# Nanobody substitutions against an LCCL domain-containing protein from Rotaria

The target was an LCCL domain-containing protein from Rotaria, a genus of microscopic rotifers. The sequence modelled may be only one domain of it.

Target sequence: MIKYSFLATTSAVAAPSNMVGYRGNIGQSYIFLVTGSVSGAIWGTNIYTDDSNLGAAAVHAGVIQNNQAGLITVTMLAAQSSYTSTTRYGITSFSYGFWWGSYSITSATG

The site was made of loops. It comprised Ala41, Trp43, Thr49, Asp51, Ser81 and the run from Phe94 to Trp100 (Phe94, Ser95, Tyr96, Gly97, Phe98, Trp99, Trp100). It was strongly aromatic, with one acidic residue, Asp51.

The binder was a nanobody, a single antibody domain that reaches its target mainly through three loops, CDR1 to CDR3. Residues are numbered sequentially along each chain.

Starting binder: QVQLVESGGGLVQAGGSLRLSCAASGSISSFINVGWYRQAPGKQRELVAVISNRGLTYYADSVEGRSTISSDNAKNTVYLQLSSLKPEDTAVYYCNADNQRPGWPAGRIEYWGQGTQVTVSS

Folding the sequences together gives this model.
């Protein structure tokens, strides 16, 4: 399987709006083509609740810009006991207590 | 308006047990999560246990094996049973519930009780 062919096939299905459907796949990473947004609701900083809007979380994490289409790597993480609010790159995240699933985002540059 | 009222706190000897109750004024089955948090003087509020409307449970490491969270939908009440109590468990215990849907604007709707004091003597 060539890297680009596999990645395109894996993320050729529309990127999800959030990661709730991947809850429980802790430690697994997924690559999506997403468009950055500053208008979706997100909870956390660097680690986001799994119902956080994916395009907005990607902007907040600093991996893509608002209105930029780009590849991101999303890694599913375990439930967290808290999530911290910050303002970054034109979008403010909410704080929260416990939530059942979370993810982090890194750039899929290359 | 939903109100959460905690009860069952008090003074207990180390090694003892308590059952905390969180009674809701509305239907507790309408919440996604109901949980217990605690705060000791000079410390941050920390999670103790959570139960979802699907019956999933989560326990903080500090109480794993010594606590049980359960719900009684007919009484609109969630219970936290604490056993093998230690002085370190001394805190105000707060009930928390949320009614959240994916994509909700302006964040999640959360409800907090006023708390019940648990004091564990050595």

In the starting model, CDR1, CDR2 and two framework residues covered the Phe98 and Trp100 side of the site. CDR3 faced Trp43, Thr49, Asp51, Tyr96 and Trp99. All structures and outcomes here were computed, and no experiment has confirmed any of them.

Each trial changed one or two binder residues in the template, meaning the best design so far.

## 1. Tyrosine in place of Ala106, leucine in place of Gly107

Together, these two CDR3 substitutions had a large positive predicted effect, and the design became the template. Ala106 had only grazed the target's Phe94, and Gly107 had made no lasting contact. Tyr106 lay against Trp43 and Asp51 and hydrogen-bonded to Asp51, while Leu107 sat against Trp43 and Phe94. The binder's Arg108 also gained contact with Asp51 and a hydrogen bond to Tyr96. Larger side chains probably filled space that alanine and glycine had left open, but the trial did not separate their shares.

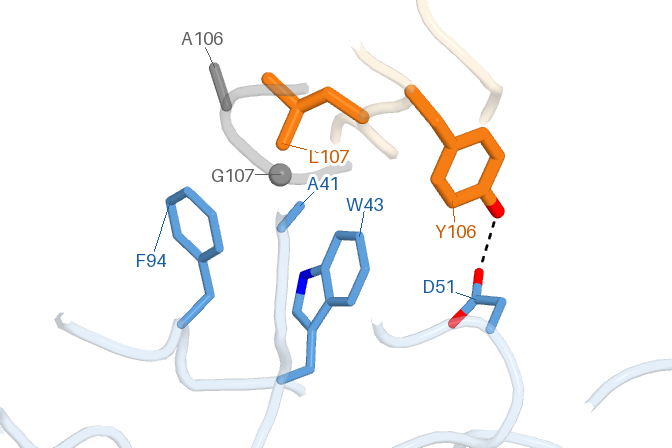
Tyr106 and Leu107 (orange) over the old Ala106 and Gly107 (gray), near the target's Ala41, Trp43, Asp51 and Phe94 (blue); the old binder is laid onto the new pose. In every panel, a dashed line is a polar contact in that particular model; some don't hold up in repeat predictions, and the text doesn't count them.

## 2. Serine in place of Tyr106 and of Glu110

With both CDR3 serines, the design scored below the template, which was kept. Tyr106 had touched Trp43 and Asp51, and Glu110 had rested on Tyr96; neither serine held any target residue. The binder also shifted. Gln100, Pro102 and Pro105 found new contacts with Trp99, Asp51 and Ala41, while Ile32, Tyr37 and Leu107 lost theirs with Trp99, Gly97 and Trp43. Serine was probably too short to replace either side chain, though the two losses cannot be weighed separately.

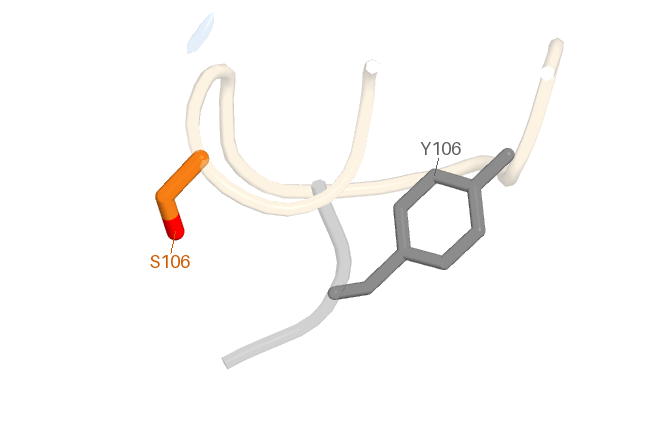
Ser106 in place of Tyr106, with the old binder laid onto the new pose; no target residue is close enough to be drawn.

## 3. Tyrosine in place of Gln100

This CDR3 substitution was predicted to be harmful, and the template stood. Gln100 had made no steady contact, whereas Tyr100 hydrogen-bonded to the target's Asp51. That gain came with losses: Tyr106 gave up its own hydrogen bond to Asp51 and its contact with Trp43, and Ile32 came away from Trp99. One reading is that two tyrosines competed for the same acid.

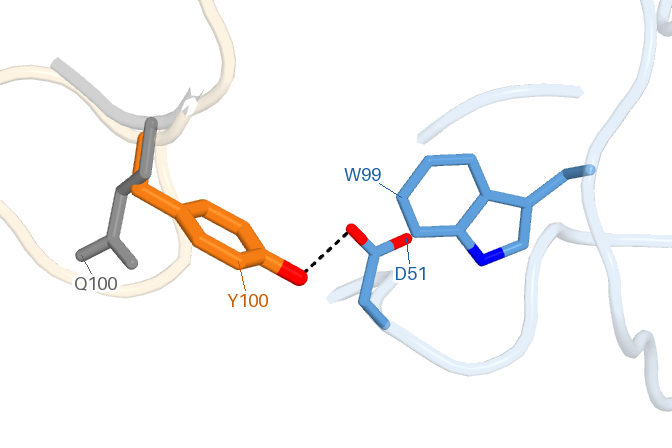
Tyr100 in place of Gln100, with the target's Asp51 and Trp99.

## 4. Threonine in place of Val50, asparagine in place of Arg108

The pair, one in CDR2 and one in CDR3, underperformed the template by a wide margin in silico and was dropped. Val50 had rested on Phe98 and Trp100. Arg108 had touched Trp43, Asp51, Tyr96 and Trp99, hydrogen-bonded to Thr49 and Tyr96, and formed a salt bridge with Asp51. The variant's placement was too uncertain for new contacts to be read. Asparagine has no charge to pair with Asp51, which may have contributed, but the part played by Thr50 is unknown.

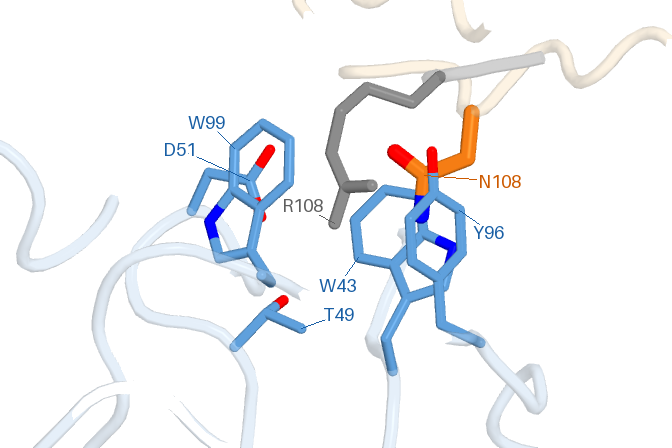
Asn108 in place of Arg108, near the target's Trp43, Thr49, Asp51, Tyr96 and Trp99; the variant is laid onto the earlier design's pose.

## 5. Isoleucine in place of Leu56

In CDR2, this substitution was predicted to be harmless: it scored level with the template, which was retained. Leu56 had lain against the target's Trp100, and Ile56 did the same. The two side chains are similar in size and equally greasy, which probably explains why so little changed.

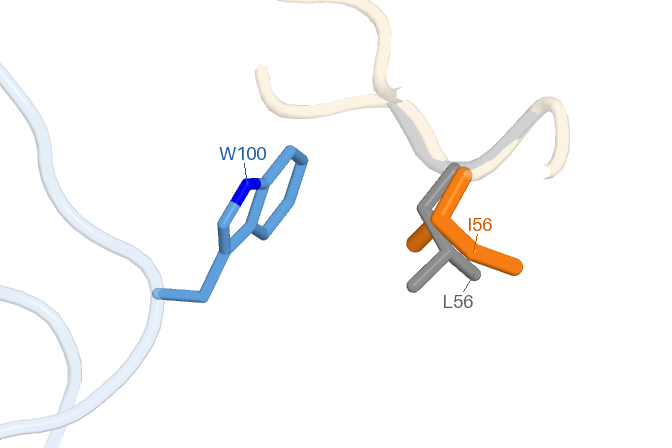
Ile56 in place of Leu56, beside the target's Trp100.

## 6. Threonine in place of Val50, glutamate in place of Arg108

The predicted effect of this pair was strongly negative, and the template did not change. The model offered no dependable placement, so only the old contacts can be described: Val50 on Phe98 and Trp100, and Arg108 across Trp43, Thr49, Asp51, Tyr96 and Trp99. Glutamate carries the same charge as Asp51, so repulsion probably replaced the salt bridge. Thr50 was present too, so the blame cannot be assigned outright.

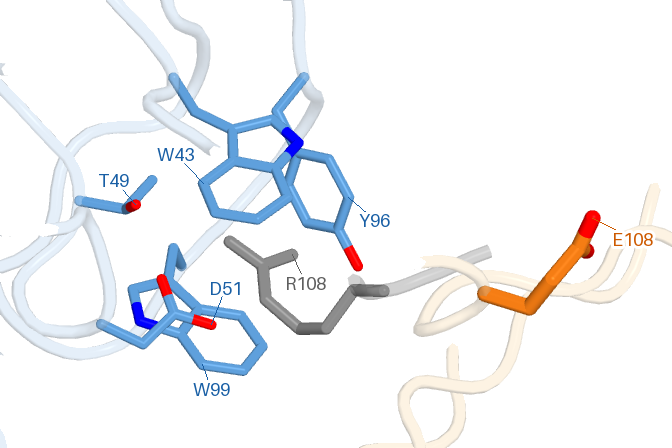
Glu108 in place of Arg108, with the target's Trp43, Thr49, Asp51, Tyr96 and Trp99.

## 7. Arginine in place of Glu110

Made alone in CDR3, this substitution was predicted to impair binding severely, and the template was kept. Glu110 had rested on the target's Tyr96. What Arg110 did instead is unclear, because the predicted pose was unreliable. The change swapped a negative charge for a positive one on a longer side chain, and this part of the interface may not accommodate that. The contacts alone do not settle the cause.

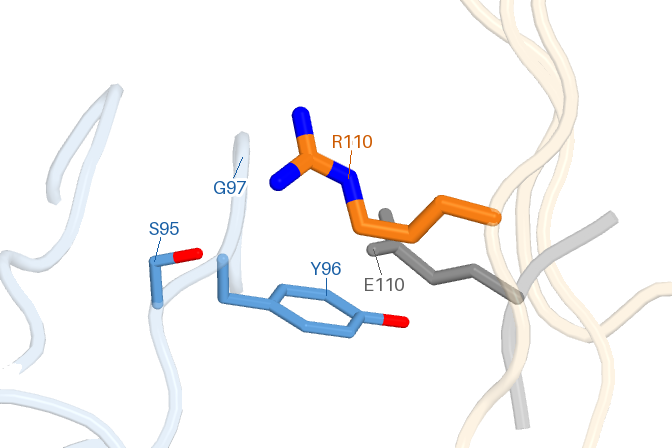
Arg110 in place of Glu110, near the target's Ser95, Tyr96 and Gly97.

## 8. Isoleucine in place of Leu56, glutamate in place of Arg108

The combination scored far below the template and was not carried forward. Once again the model could not place the binder with confidence. Ile56 had been harmless by itself in trial 5, so Glu108 was the likelier source of the damage. That fits the charge argument: a negative side chain would face Asp51 where a positive one had paired with it.

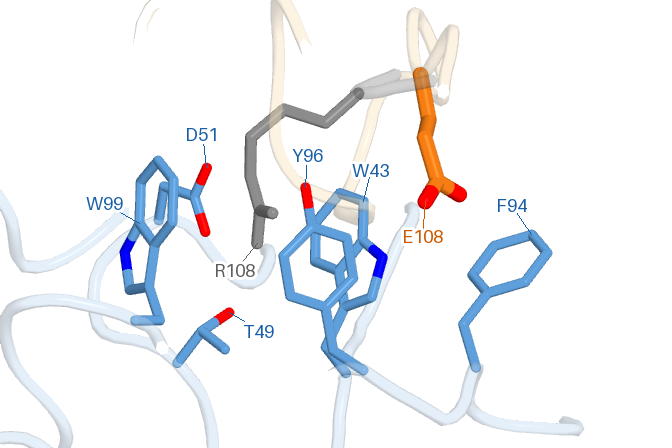
Glu108 in place of Arg108, near the target's Trp43, Thr49, Asp51, Phe94, Tyr96 and Trp99; the variant is laid onto the earlier design's pose.

## 9. Phenylalanine in place of Ile32

This CDR1 substitution was predicted to be very harmful, leaving the template as it was. Ile32 had sat against the target's Trp99, but Phe32 held no target residue steadily. Elsewhere, Tyr37 lost Gly97, and Tyr106 lost both Trp43 and its hydrogen bond to Asp51. The larger, flat ring probably did not fit the space that isoleucine had occupied.

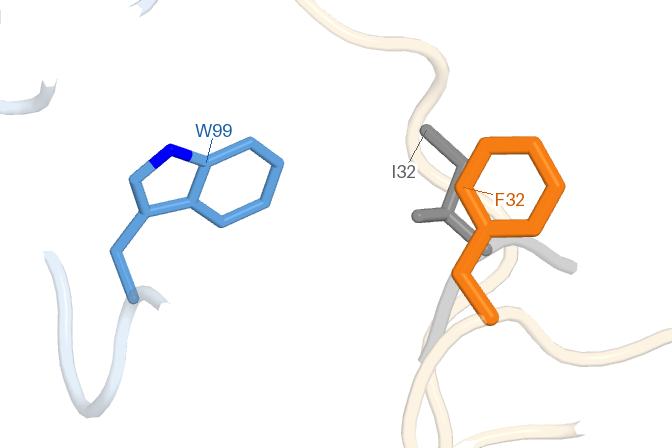
Phe32 in place of Ile32, with the target's Trp99.

## 10. Isoleucine in place of Leu56, arginine in place of Leu107

In silico, this pair underperformed the template, which remained in place. Ile56 kept the contact with Trp100, as it had when tested alone. In CDR3, Leu107 had touched both Trp43 and Phe94, whereas Arg107 kept only Phe94. The loss therefore probably lay at position 107, where a charged side chain seems a poorer partner for two aromatic residues than a greasy one.

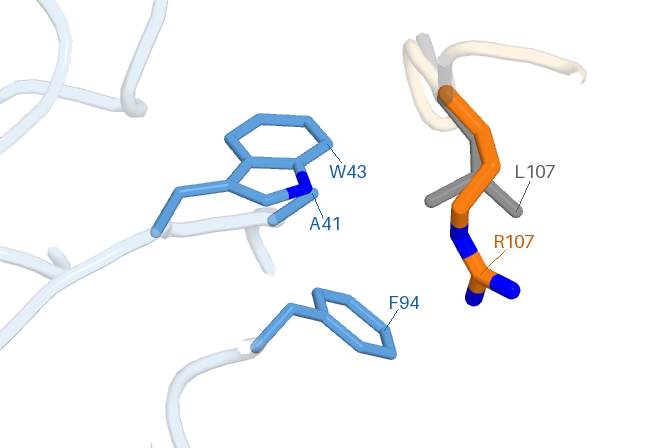
Arg107 in place of Leu107, near the target's Ala41, Trp43 and Phe94.

## 11. Leucine in place of Ile32, lysine in place of Arg108

The two substitutions together were predicted to improve binding, and the result became the new template. Leu32 held Trp99 just as Ile32 had. Lys108 kept the contacts with Trp43, Asp51, Tyr96 and Trp99, the hydrogen bond to Thr49 and the salt bridge with Asp51, losing only the hydrogen bond to Tyr96. Lysine keeps the positive charge, which probably preserved the pairing. The contacts do not show where the gain came from, or which substitution supplied it.

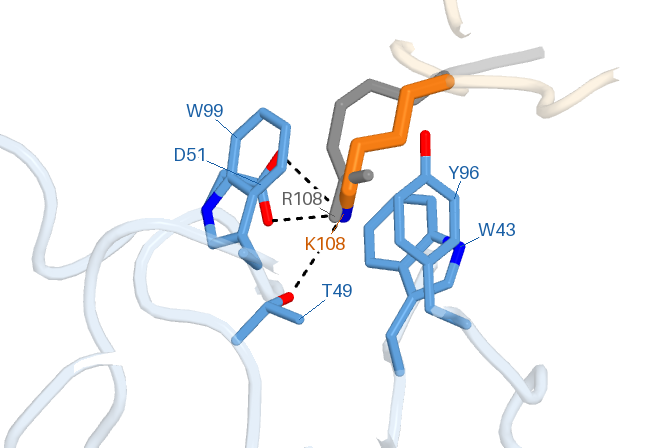
Lys108 in place of Arg108, with the target's Trp43, Thr49, Asp51, Tyr96 and Trp99.

## 12. Phenylalanine in place of Asn33

For this single CDR1 substitution the predicted effect was heavily negative, and the template was unchanged. Asn33 had both touched Trp100 and hydrogen-bonded to it. Phe33 reached more of the target, lying against Phe98, Trp99 and Trp100, but its side chain cannot form a conventional hydrogen bond. Added aromatic contact apparently did not make up for that loss.

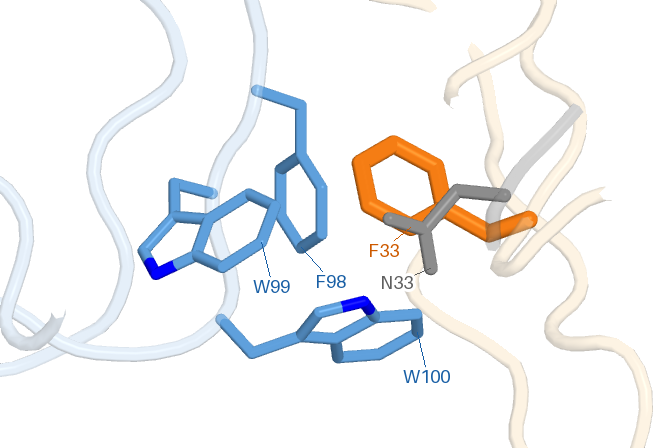
Phe33 in place of Asn33, near the target's Phe98, Trp99 and Trp100.

## 13. Asparagine in place of Ser52 and of Lys108

This pairing of CDR2 and CDR3 substitutions scored far below the template and was set aside. Ser52 had rested on Trp100, and Lys108 had carried the salt bridge with Asp51. No trustworthy pose emerged, so the new contacts are unknown. As in trial 4, neutral asparagine could not have kept the charge pairing at position 108, a plausible cause. The effect of Asn52 was not isolated.

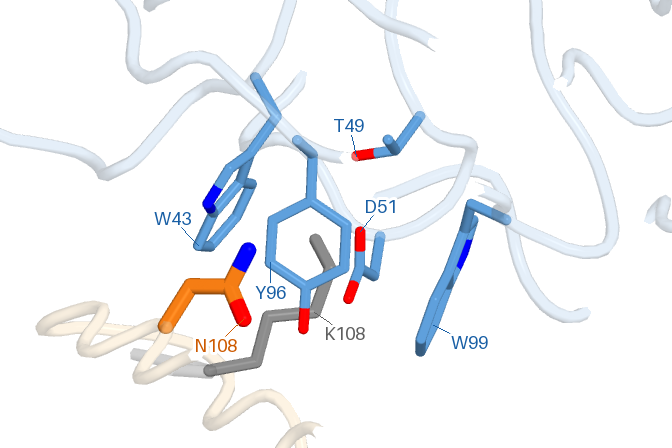
Asn108 in place of Lys108, near the target's Trp43, Thr49, Asp51, Tyr96 and Trp99; the variant is laid onto the earlier design's pose.

## 14. Aspartate in place of Asn33, valine in place of Leu107

Together these were predicted to be harmful, and the template held. Asp33 kept both the contact and the hydrogen bond with Trp100. Val107 only skimmed Ala41 and Trp43, where Leu107 had lain firmly against Trp43 and Phe94. Valine's shorter side chain probably reached less far, but a cost from the new negative charge at position 33 cannot be excluded.

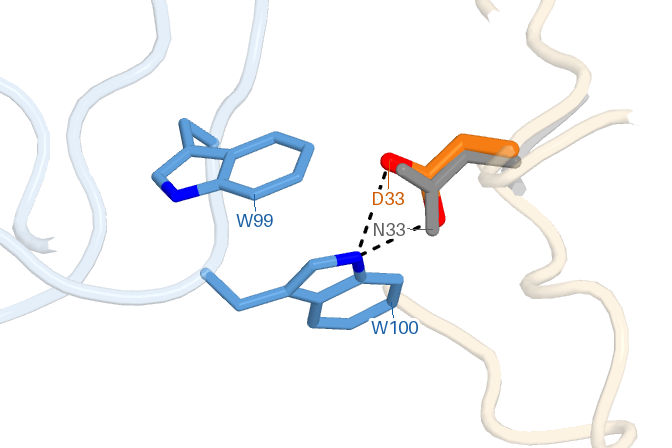
Asp33 in place of Asn33, with the target's Trp99 and Trp100.

## 15. Glycine in place of Arg54

This CDR2 substitution outperformed the template in silico and replaced it. Neither Arg54 nor Gly54 made a steady contact with the target, so the contacts do not explain the gain. The trial shows only that the arginine was not needed here, according to the model.

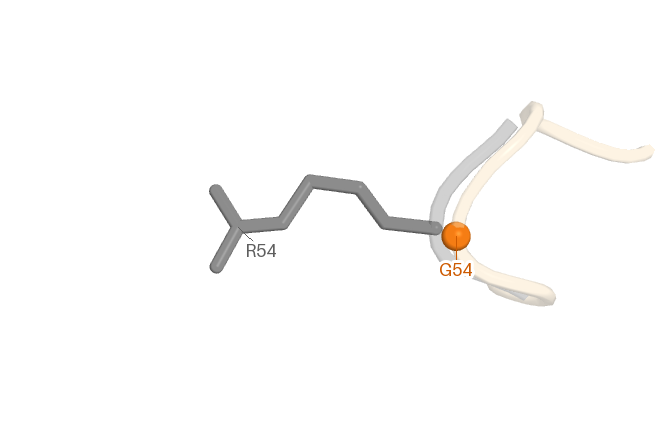
Gly54 in place of Arg54; no target residue is close enough to be drawn.

## 16. Arginine in place of Lys108, serine in place of Glu110

The pair was predicted to impair binding badly, so the template stayed. Arg108 kept the salt bridge with Asp51, the hydrogen bond to Thr49 and most of its other contacts. Glu110 had rested on Tyr96 and hydrogen-bonded to the backbone of Gly97; Ser110 did neither, probably because it is too short. Leu32, Leu47 and Tyr106 also lost Trp99, Ser81 and Trp43. The contacts point towards position 110, without proving it.

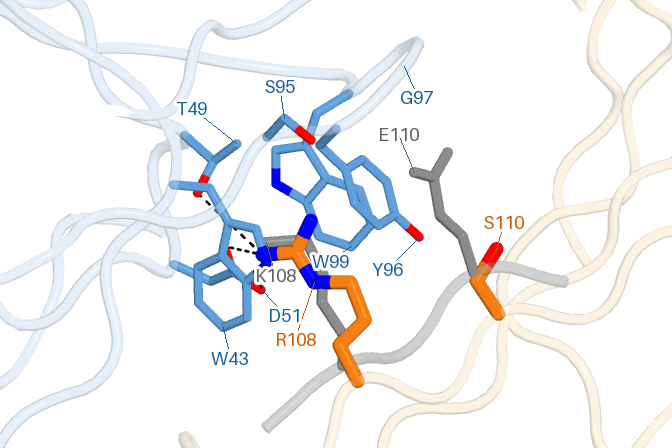
Arg108 and Ser110 in place of Lys108 and Glu110, near the target's Trp43, Thr49, Asp51, Ser95, Tyr96, Gly97 and Trp99.

## 17. Tyrosine in place of Asn33, phenylalanine in place of Ile109

With both in place, the design fell far below the template in predicted score and was rejected. Tyr33 lost the hydrogen bond and contact with Trp100, merely brushing Tyr96 and Phe98. In CDR3, Phe109 touched Tyr96 as lightly as Ile109 had. Leu107 also came off Trp43. Tyrosine was probably too bulky for asparagine's place, although Phe109 may have added to the harm.

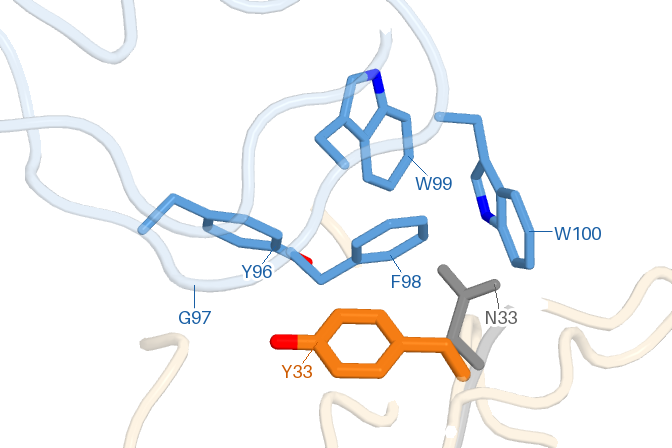
Tyr33 in place of Asn33, near the target's Tyr96, Gly97, Phe98, Trp99 and Trp100.

## 18. Isoleucine in place of Leu56, methionine in place of Glu110

This pair was predicted to be neutral, and the template was not replaced. Ile56 again held Trp100. Met110 rested on Tyr96 and Gly97, whereas Glu110 had touched Tyr96 and hydrogen-bonded to the backbone of Gly97. Methionine's long, greasy side chain probably offset the lost hydrogen bond with contact.

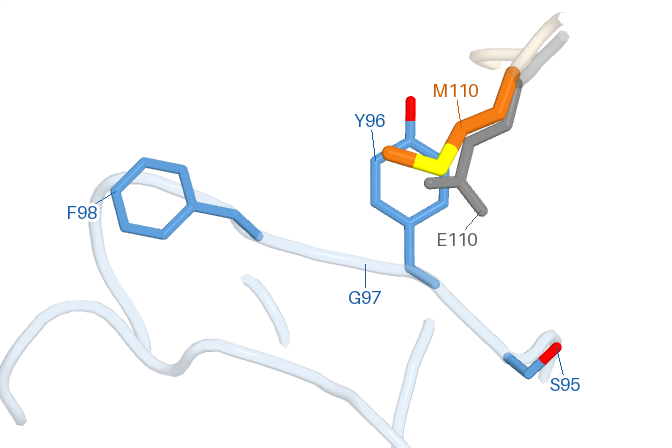
Met110 in place of Glu110, with the target's Ser95, Tyr96, Gly97 and Phe98.

## The best design

The best design overall was the one from trial 15. It carried five substitutions relative to the start: Leu32, Gly54, Tyr106, Leu107 and Lys108. It was predicted to be far better than the starting binder, with a confidently modelled interface.

Final binder: QVQLVESGGGLVQAGGSLRLSCAASGSISSFLNVGWYRQAPGKQRELVAVISNGGLTYYADSVEGRSTISSDNAKNTVYLQLSSLKPEDTAVYYCNADNQRPGWPYLKIEYWGQGTQVTVSS

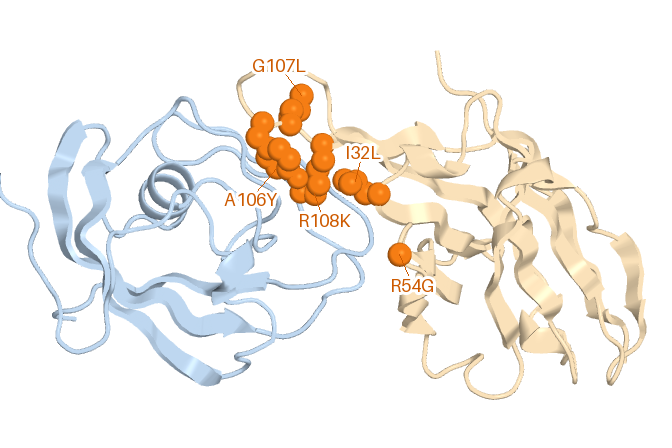
The whole final complex, with the target in pale blue, the binder in pale orange and the side chains that differ from the start as orange spheres.

## What this target wants from a binder

The predictions favored a positive side chain at position 108, facing Asp51. Arginine and lysine both kept the salt bridge, while every design with asparagine or glutamate there scored far lower. Those changes always came with a partner, but one partner, Ile56, was harmless alone.

Beside it, tyrosine at 106 and leucine at 107 were favored as a pair, covering Trp43, Asp51 and Phe94. Arginine or valine at 107 looked weaker, the valine result being less certain because Asp33 came with it. A tyrosine at 100 is best avoided while Tyr106 is present.

At position 110, the side chain seems to need enough length to reach Tyr96 and Gly97. Glutamate and methionine served about equally, arginine was strongly disfavored, and serine appeared only in weaker pairs.

In CDR1, the predictions favored a small polar asparagine at 33, hydrogen-bonded to Trp100; phenylalanine failed there alone, and tyrosine failed in a pair. Position 32 suited isoleucine or leucine against Trp99, but not phenylalanine.

In CDR2, leucine and isoleucine were interchangeable at 56 against Trp100. Val50 and Ser52 also touched the aromatic patch, but their replacements were never tested alone. Glycine was favored over arginine at 54, for reasons the contacts do not reveal.

Overall, the model rewarded a positive charge for Asp51 and well-fitted, mostly greasy side chains for the aromatic residues. Extra aromatic bulk in CDR1 was not rewarded.